# A helical minibinder against a Gemella pentapeptide repeat protein

## The starting design

The starting design was a 67-residue helical minibinder directed at a pentapeptide repeat protein from Gemella. The target sequence may represent only one domain of that protein.

Target: MRRANLQYANIKGAKLYAAVLEGANLKNIIFDNKTEYYKLYCPEQGAFIAYKKGLNNRIIKLLIPSDSKRVSSTRNCCRCDKAKVLEIKNFEGTIFYDEAWSTVAEDFCYKLGEWIYAGNFNEDRWYDSTGGIHFWMTEEEAKNIKNKRCRR

Starting design: SLELYIATENAADRLYIKMRRLVRQGVRLTEADVRAIADEYARRHGLSDESREATFRSILRARRQLN

Predicted structure:
């Protein structure tokens, strides 16, 4: 469905998980509250807590501030243009660290208490593996990630 | 001690990243190279002999995965 013309298409009740909508024309598309993965997976407004996994199974707790740009496509992974590192711990929550290295971004290190910015943030939500700070809405989702498309 | 464990885990991660960058740039790392890199890091950062050896073993295992 890449670059498909879906203008006026009826997707009420559709399950769009993993659908490829990159470049599609979605103007005036018809959807409802049963359409899965069309609305943002993260909150559309406000600040919230999010999670990601760093090198060697370190769990990074992030604050996504209210003025952070945020998007999601058709999966549970979301992206934002800035976040603050609130906590770094092992899976068990028994050891706390002051740093965690990214599993995919070269030479990027999350530092406890620091702000992170993605200058390459792509505002087009329908591109999955693109610029931004990637995150998941729950700690359990972050722990279970096997997706090689996870970016910085 | 907990502080020693955390310091060792951080050192291992930092050196793994450095080695991965070198390998991706085409540098071939021998076991002797890995030992030298770990020893220099430990000396520069004042790591104990125990932390240095644990760091070296972690990096050596990771090096096998890089090659």
């Amino acid at each position: 469905m890449r670059r498909a013309n879906l203008q006026y298409a009826n997707i009420k009740g559709a399950k769009l998980y993993a659908a490829v909508l990159e470049g599609a024309n979605l103007k005036n598309i018809i959807f409802d509250n049963k359409t899965e993965y069309y609305k943002l997976y993260c909150p559309e407004q406000g600040a919230f807590i999010a999670y990601k996994k760093g090198l060697n199974n370190r769990i990074i707790k992030l604050l996504i501030p209210s003025d952070s740009k945020r998007v999601s496509s058709t999966r549970n992974c979301c992206r934002c243009d800035k976040a603050k590192v609130l906590e770094i711990k092992n899976f068990e929550g028994t050891i706390f660290y002051d740093e965690a290295w990214s599993t995919v971004a070269e030479d990027f290190c999350y530092k406890l208490g620091e702000w992170i910015y993605a200058g390459n943030f792509n505002e087009d939500r329908w591109y999955d593996s693109t610029g931004g700070i990637h995150f998941w809405m729950t700690e359990e989702e972050a722990k279970n990630i096997k997706n090689k498309r996870c970016r910085r | 001690s907990l502080e020693l464990y955390i310091a060792t885990e951080n050192a291992a991660d930092r050196l793994y990243i450095k080695m991965r960058r070198l390998v991706r740039q085409g540098v071939r790392l021998t076991e002797a190279d890995v030992r030298a890199i770990a020893d220099e890091y430990a000396r520069r950062h004042g790591l104990s002999d125990e932390s240095r050896e644990a760091t070296f073993r972690s990096i050596l295992r990771a090096r096998r995965q890089l090659n």

All structures were computed, and every change in binding is a prediction rather than a measurement.

The binder lay against the target along helix 1. Its Y5 and I6 rested on target I95, while E9 made a backbone hydrogen bond with target R58. Binder N10 hydrogen-bonded to target R58 and D98 and leaned on E99. Binder D13 formed a salt bridge with R58 and, together with Y16 and I17, covered target L55. Binder R14 and I17 met target W101, and binder R14, R21 and R24 paired with target E99, D107 and E106, respectively.

Each step made one swap in the template, meaning the best design up to that point.

## The C-terminus and the middle of helix 1

In step 1, N67Q improved predicted affinity over the starting design. Neither amide made steady contact with the target from the binder's C-terminal loop, so the contacts did not explain the gain. The swap entered the template.

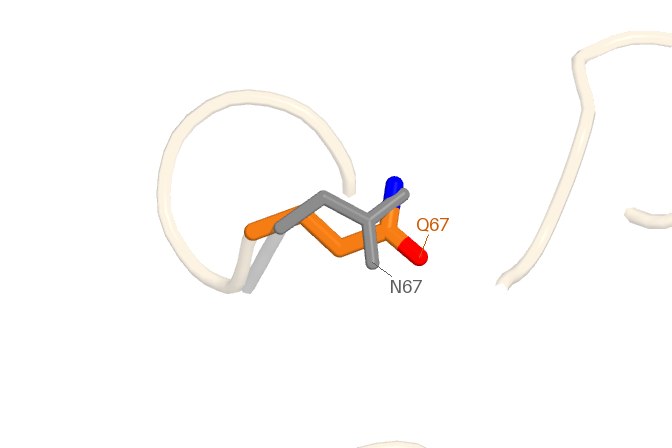
N67Q, with the old side chain gray and the new one orange; target residues, blue in these close-ups, are too distant to be drawn. Each close-up shows one of several predicted models, with close polar atoms joined by dashes; a bond that most other predictions lack is treated as absent in the text.

In step 2, I17D probably gave a far worse binder. The isoleucine had lain against target L55 and W101, whereas the aspartate variant could not be placed with confidence. A charged carboxylate is costly to bury and presumably suited this hydrophobic patch poorly. I17 was kept.

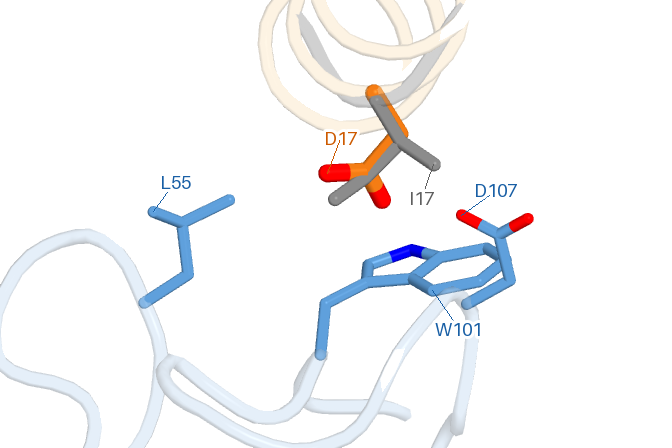
I17D overlaid on the template's pose, with target L55, W101 and D107.

With E9D, in step 3, the binder was predicted to grip about as well as before. Aspartate preserved the glutamate's backbone hydrogen bond with target R58 and its hydrogen bond to Y97. It also settled against Y97, and binder L2 reached target I95. The shorter acid seemed an adequate substitute, but the template retained E9.

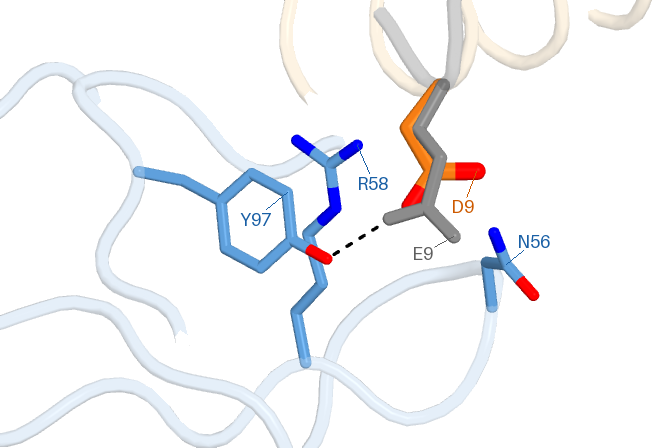
E9D beside target N56, R58 and Y97.

When D13V was introduced in step 4, predicted binding was greatly weakened. The aspartate had touched target L55 and paired with R58, and with valine no reliable complex emerged. Valine cannot answer arginine's positive charge, which likely accounted for much of the loss. D13 stayed.

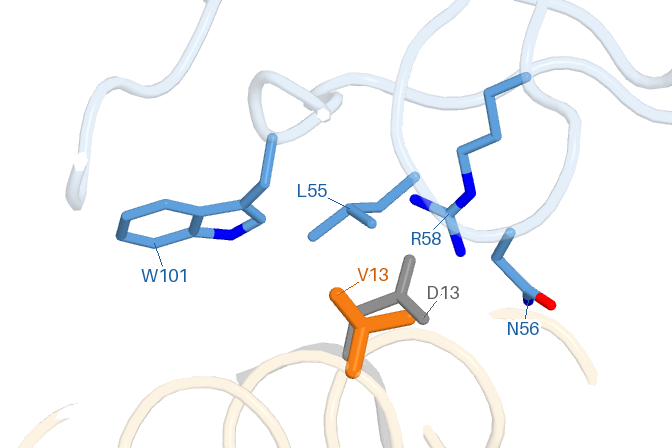
D13V among target L55, N56, R58 and W101.

The sequence containing R20N, in step 5, was modelled to bind far more loosely and was set aside. Its position on the target became uncertain, although the arginine had only grazed target S102 and T103. Such light contact did not explain so large a drop. A long, positive side chain may matter near this acidic loop, and asparagine is also less favorable in a helix.

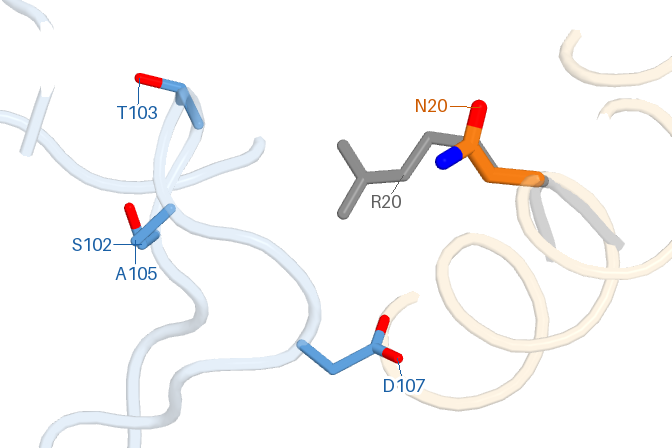
R20N overlaid on the template's pose, with target S102, T103, A105 and D107.

## Helix 3 and the face toward target L55 and D107

In step 6, T55I in binder helix 3 appeared to boost predicted binding and was carried forward. Neither residue engaged the target steadily, so the interface offered no explanation. Isoleucine favors helices more than threonine does and may have steadied the binder's fold.

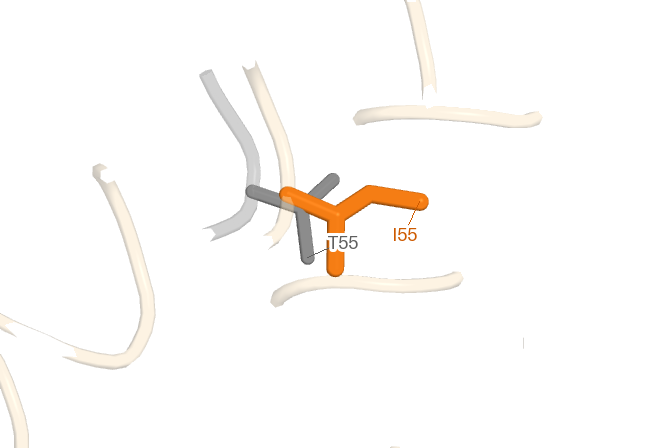
Binder T55I, with no target residue near enough to be drawn.

In step 7, I17A sharply diminished predicted affinity. The isoleucine's packing against target L55 and W101 gave way to a model with no dependable binding orientation. Because alanine adds no charge, this suggested that the position needed hydrophobic bulk as well as neutrality. The swap was dropped.

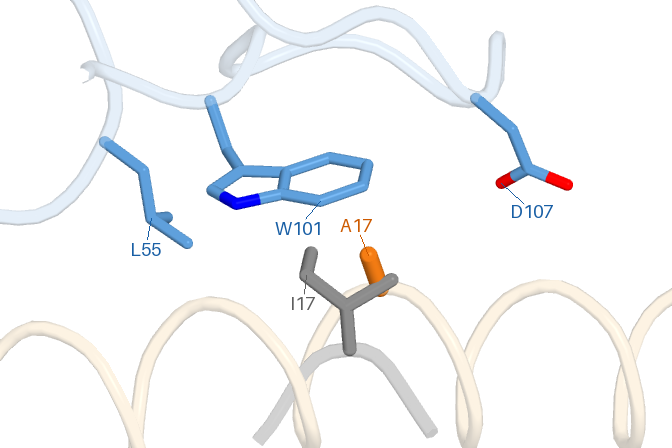
I17A facing target L55, W101 and D107.

In step 8, R20K was probably a neutral change. Arginine had brushed target T103, A105 and E106, while lysine formed a salt bridge with D107. Binder I17 also reached D107, and binder R14 no longer sat close to the like charge of target K111. Set beside R20N, this suggested that either long, basic residue would serve. The template kept R20.

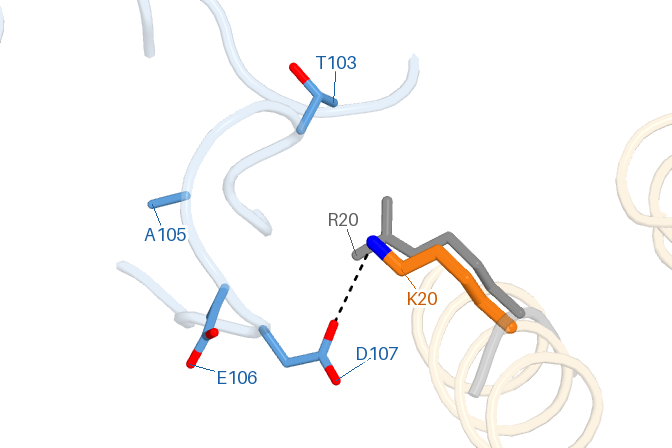
R20K near target T103, A105, E106 and D107.

With D13Q, in step 9, the binder was expected to hold the target less well. Aspartate had contacted target L55, hydrogen-bonded to N56 and paired with R58, but glutamine merely rested on N56. Binder E9 traded its backbone hydrogen bond with R58 for a salt bridge, evidently without making up the loss. As with valine, removing the charge seemed to be the problem, and D13 was retained.

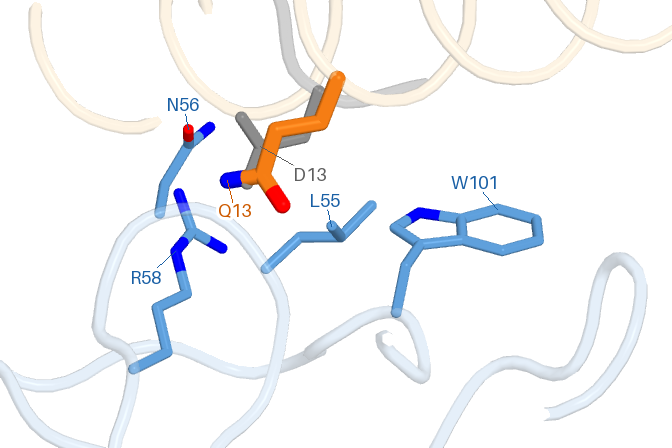
D13Q with target L55, N56, R58 and W101.

## Around the target stretch from I95 to E99

When N10A was introduced in step 10, computed binding fell steeply. The asparagine had linked target R58 and D98 through hydrogen bonds while lying against E99, and the alanine variant had no well-defined placement. An amide can both accept a hydrogen bond from arginine and donate one to aspartate, whereas a methyl group can do neither. N10 remained.

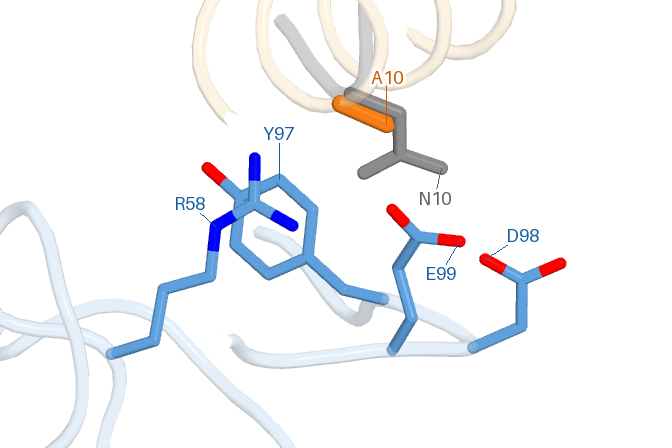
N10A overlaid on the template's pose, with target R58, Y97, D98 and E99.

The sequence containing R14K, in step 11, was predicted to bind more loosely and was not adopted. Lysine still lay on target W101 and avoided the close approach to K111, but it lacked the arginine's salt bridge with E99. Binder E9 also lost its backbone hydrogen bond with target R58. Arginine's longer reach and flat guanidinium group may have fitted better between the tryptophan and the glutamate.

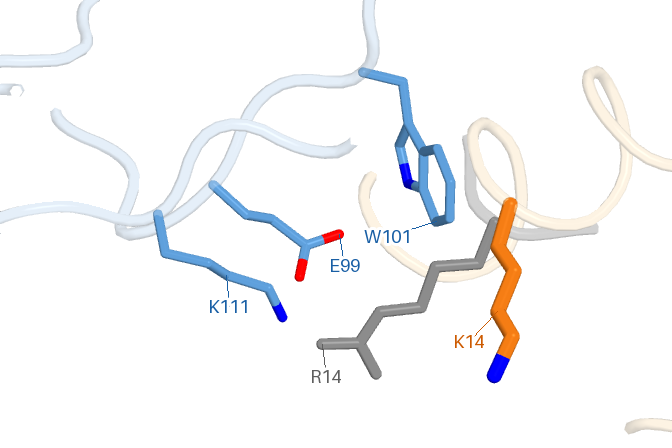
R14K beside target E99, W101 and K111.

In step 12, E9Y appeared to compromise predicted binding severely. Glutamate had made hydrogen bonds with target R58 and Y97, but the tyrosine variant could not be docked convincingly. Since aspartate had been tolerated, the bulky ring or the missing negative charge was a plausible cause. The template was unchanged.

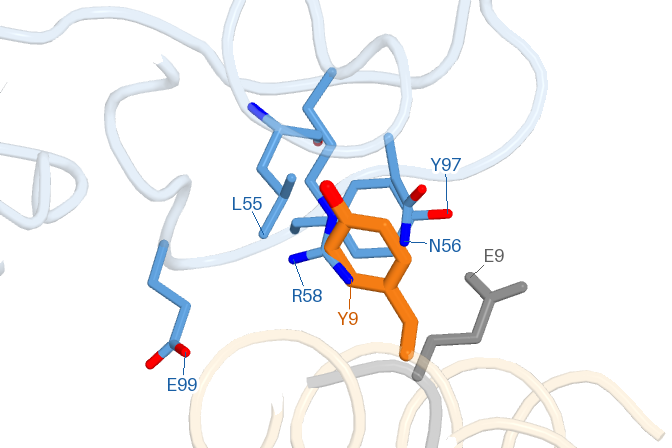
E9Y overlaid on the template's pose, with target L55, N56, R58, Y97 and E99.

In step 13, I6K raised predicted affinity and joined the template. Lysine maintained the isoleucine's packing against target I95 and Y97 and added a hydrogen bond to the backbone of F96. Its hydrocarbon stem apparently supplied the nonpolar contact while its amino group reached a polar partner. Elsewhere, binder R20 gained a hydrogen bond to the backbone of target T103, and E9 lost its backbone bond with R58.

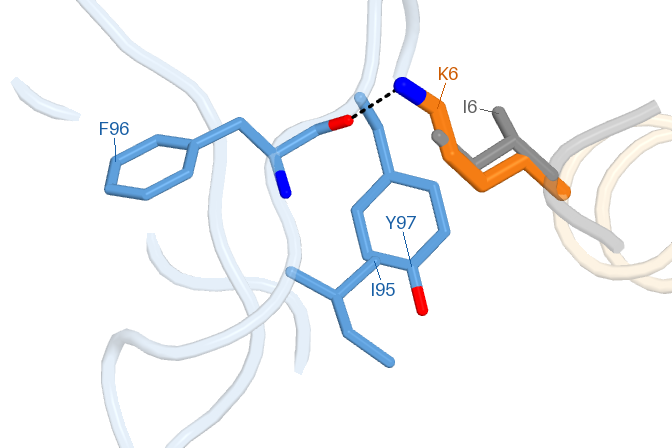
I6K against target I95, F96 and Y97.

In step 14, N10L probably made a much poorer binder. Leucine sat against target Y97 and E99 but gave up the asparagine's hydrogen bonds to R58 and D98. Binder E9 picked up a salt bridge with R58, while K6 lost contact with Y97. Together with N10A, this implied that nonpolar packing could not replace the amide's hydrogen bonds. N10 was kept.

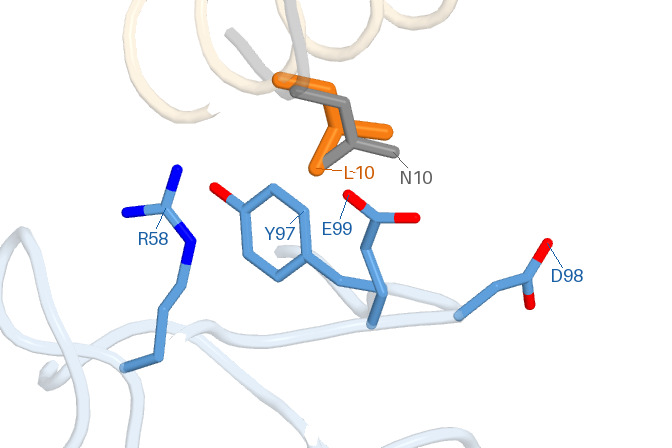
N10L among target R58, Y97, D98 and E99.

## Along helix 1

With M19G, in step 15, the binder was predicted to grip the target better, and the swap was adopted. Neither residue had a lasting contact with the target, but the interface shifted. Binder Y41 in helix 2 now lay against target E99 and hydrogen-bonded to it, and binder R44 took over from R14 as that glutamate's salt-bridge partner. Glycine usually destabilizes a helix, but removing the methionine may have let helix 2 move toward the target.

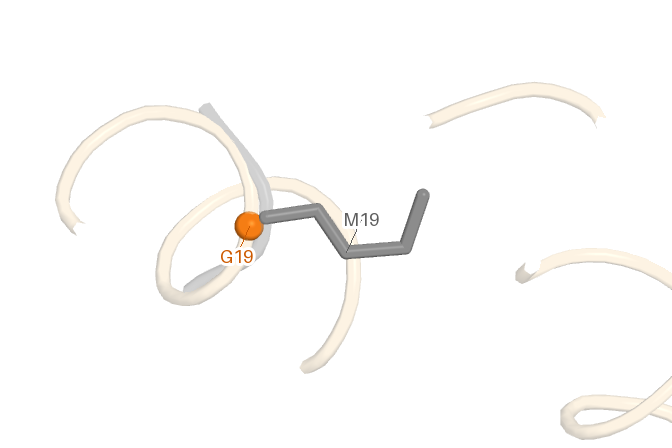
M19G, with no target residue close enough to be shown.

When E9P was introduced in step 16, predicted binding was much weakened. The glutamate had by then been resting on target Y97, and the proline variant yielded no trustworthy arrangement. Proline removes the charge and lacks the backbone NH that a helix needs, so it may have distorted helix 1 beside N10. E9 stayed.

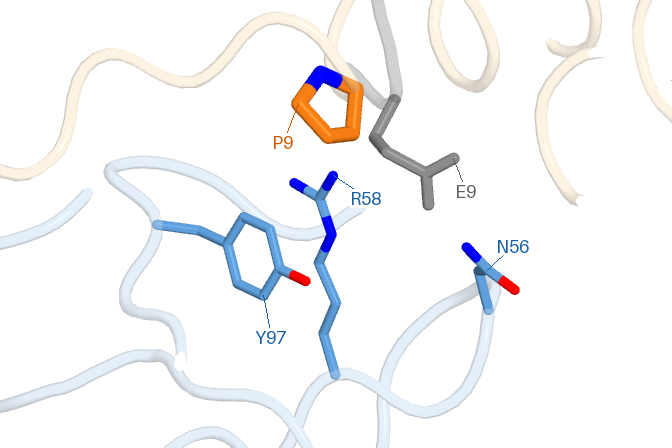
E9P near target N56, R58 and Y97.

The sequence containing I17S, in step 17, was computed to bind far less tightly and was discarded. Serine still touched target W101 and hydrogen-bonded to the backbone of D107, but both it and binder D13 lost contact with L55. New contacts from binder D13 to W101 and from R20 to the S102 backbone did not compensate. Like aspartate and alanine, serine seemed to lack the nonpolar bulk to span L55 and W101.

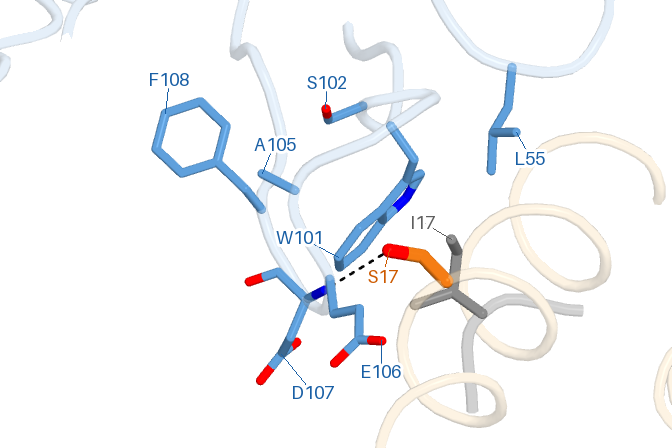
I17S with target L55, W101, S102, E106 and D107.

## What this target wants from a binder

The best design overall carried I6K+M19G+T55I+N67Q. It was predicted to bind far better than the starting design, with a confidently modelled interface.

Final design: SLELYKATENAADRLYIKGRRLVRQGVRLTEADVRAIADEYARRHGLSDESREAIFRSILRARRQLQ

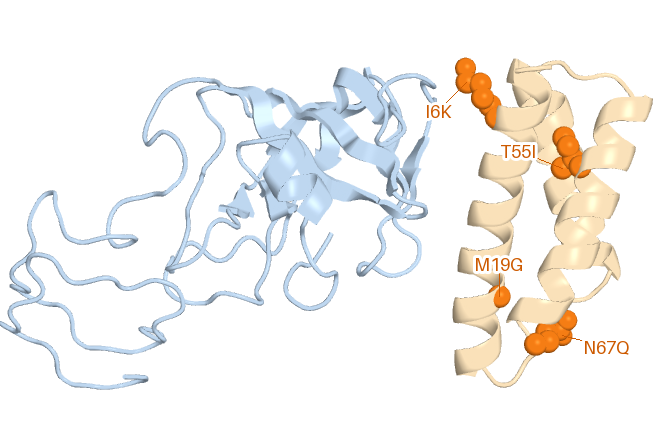
The final complex, with the target pale blue, the binder pale orange and side chains that differ from the start as orange spheres.

The predictions favor an interface built on binder positions 10, 13 and 17 of helix 1. They call for asparagine at 10 to bridge target R58 and D98, aspartate at 13 to pair with R58, and a bulky hydrophobe such as isoleucine at 17 to cover target L55 and W101.

Around that center, they favor lysine over isoleucine at binder position 6, an acid at 9, arginine over lysine at 14, and a long, basic residue at 20. Binder L2 and Y5 on target I95, Y16 on L55, and the salt bridges from R21 and R24 to target D107 and E106 completed the helix 1 face, though none was varied. Swaps away from the interface also helped in the models, and one of them brought binder Y41 and R44 to the acidic patch at target D98 and E99.

The predictions argue against nonpolar residues at binder position 10, loss of the negative charge at 13, small or polar residues at 17, tyrosine or proline at 9, and asparagine at 20.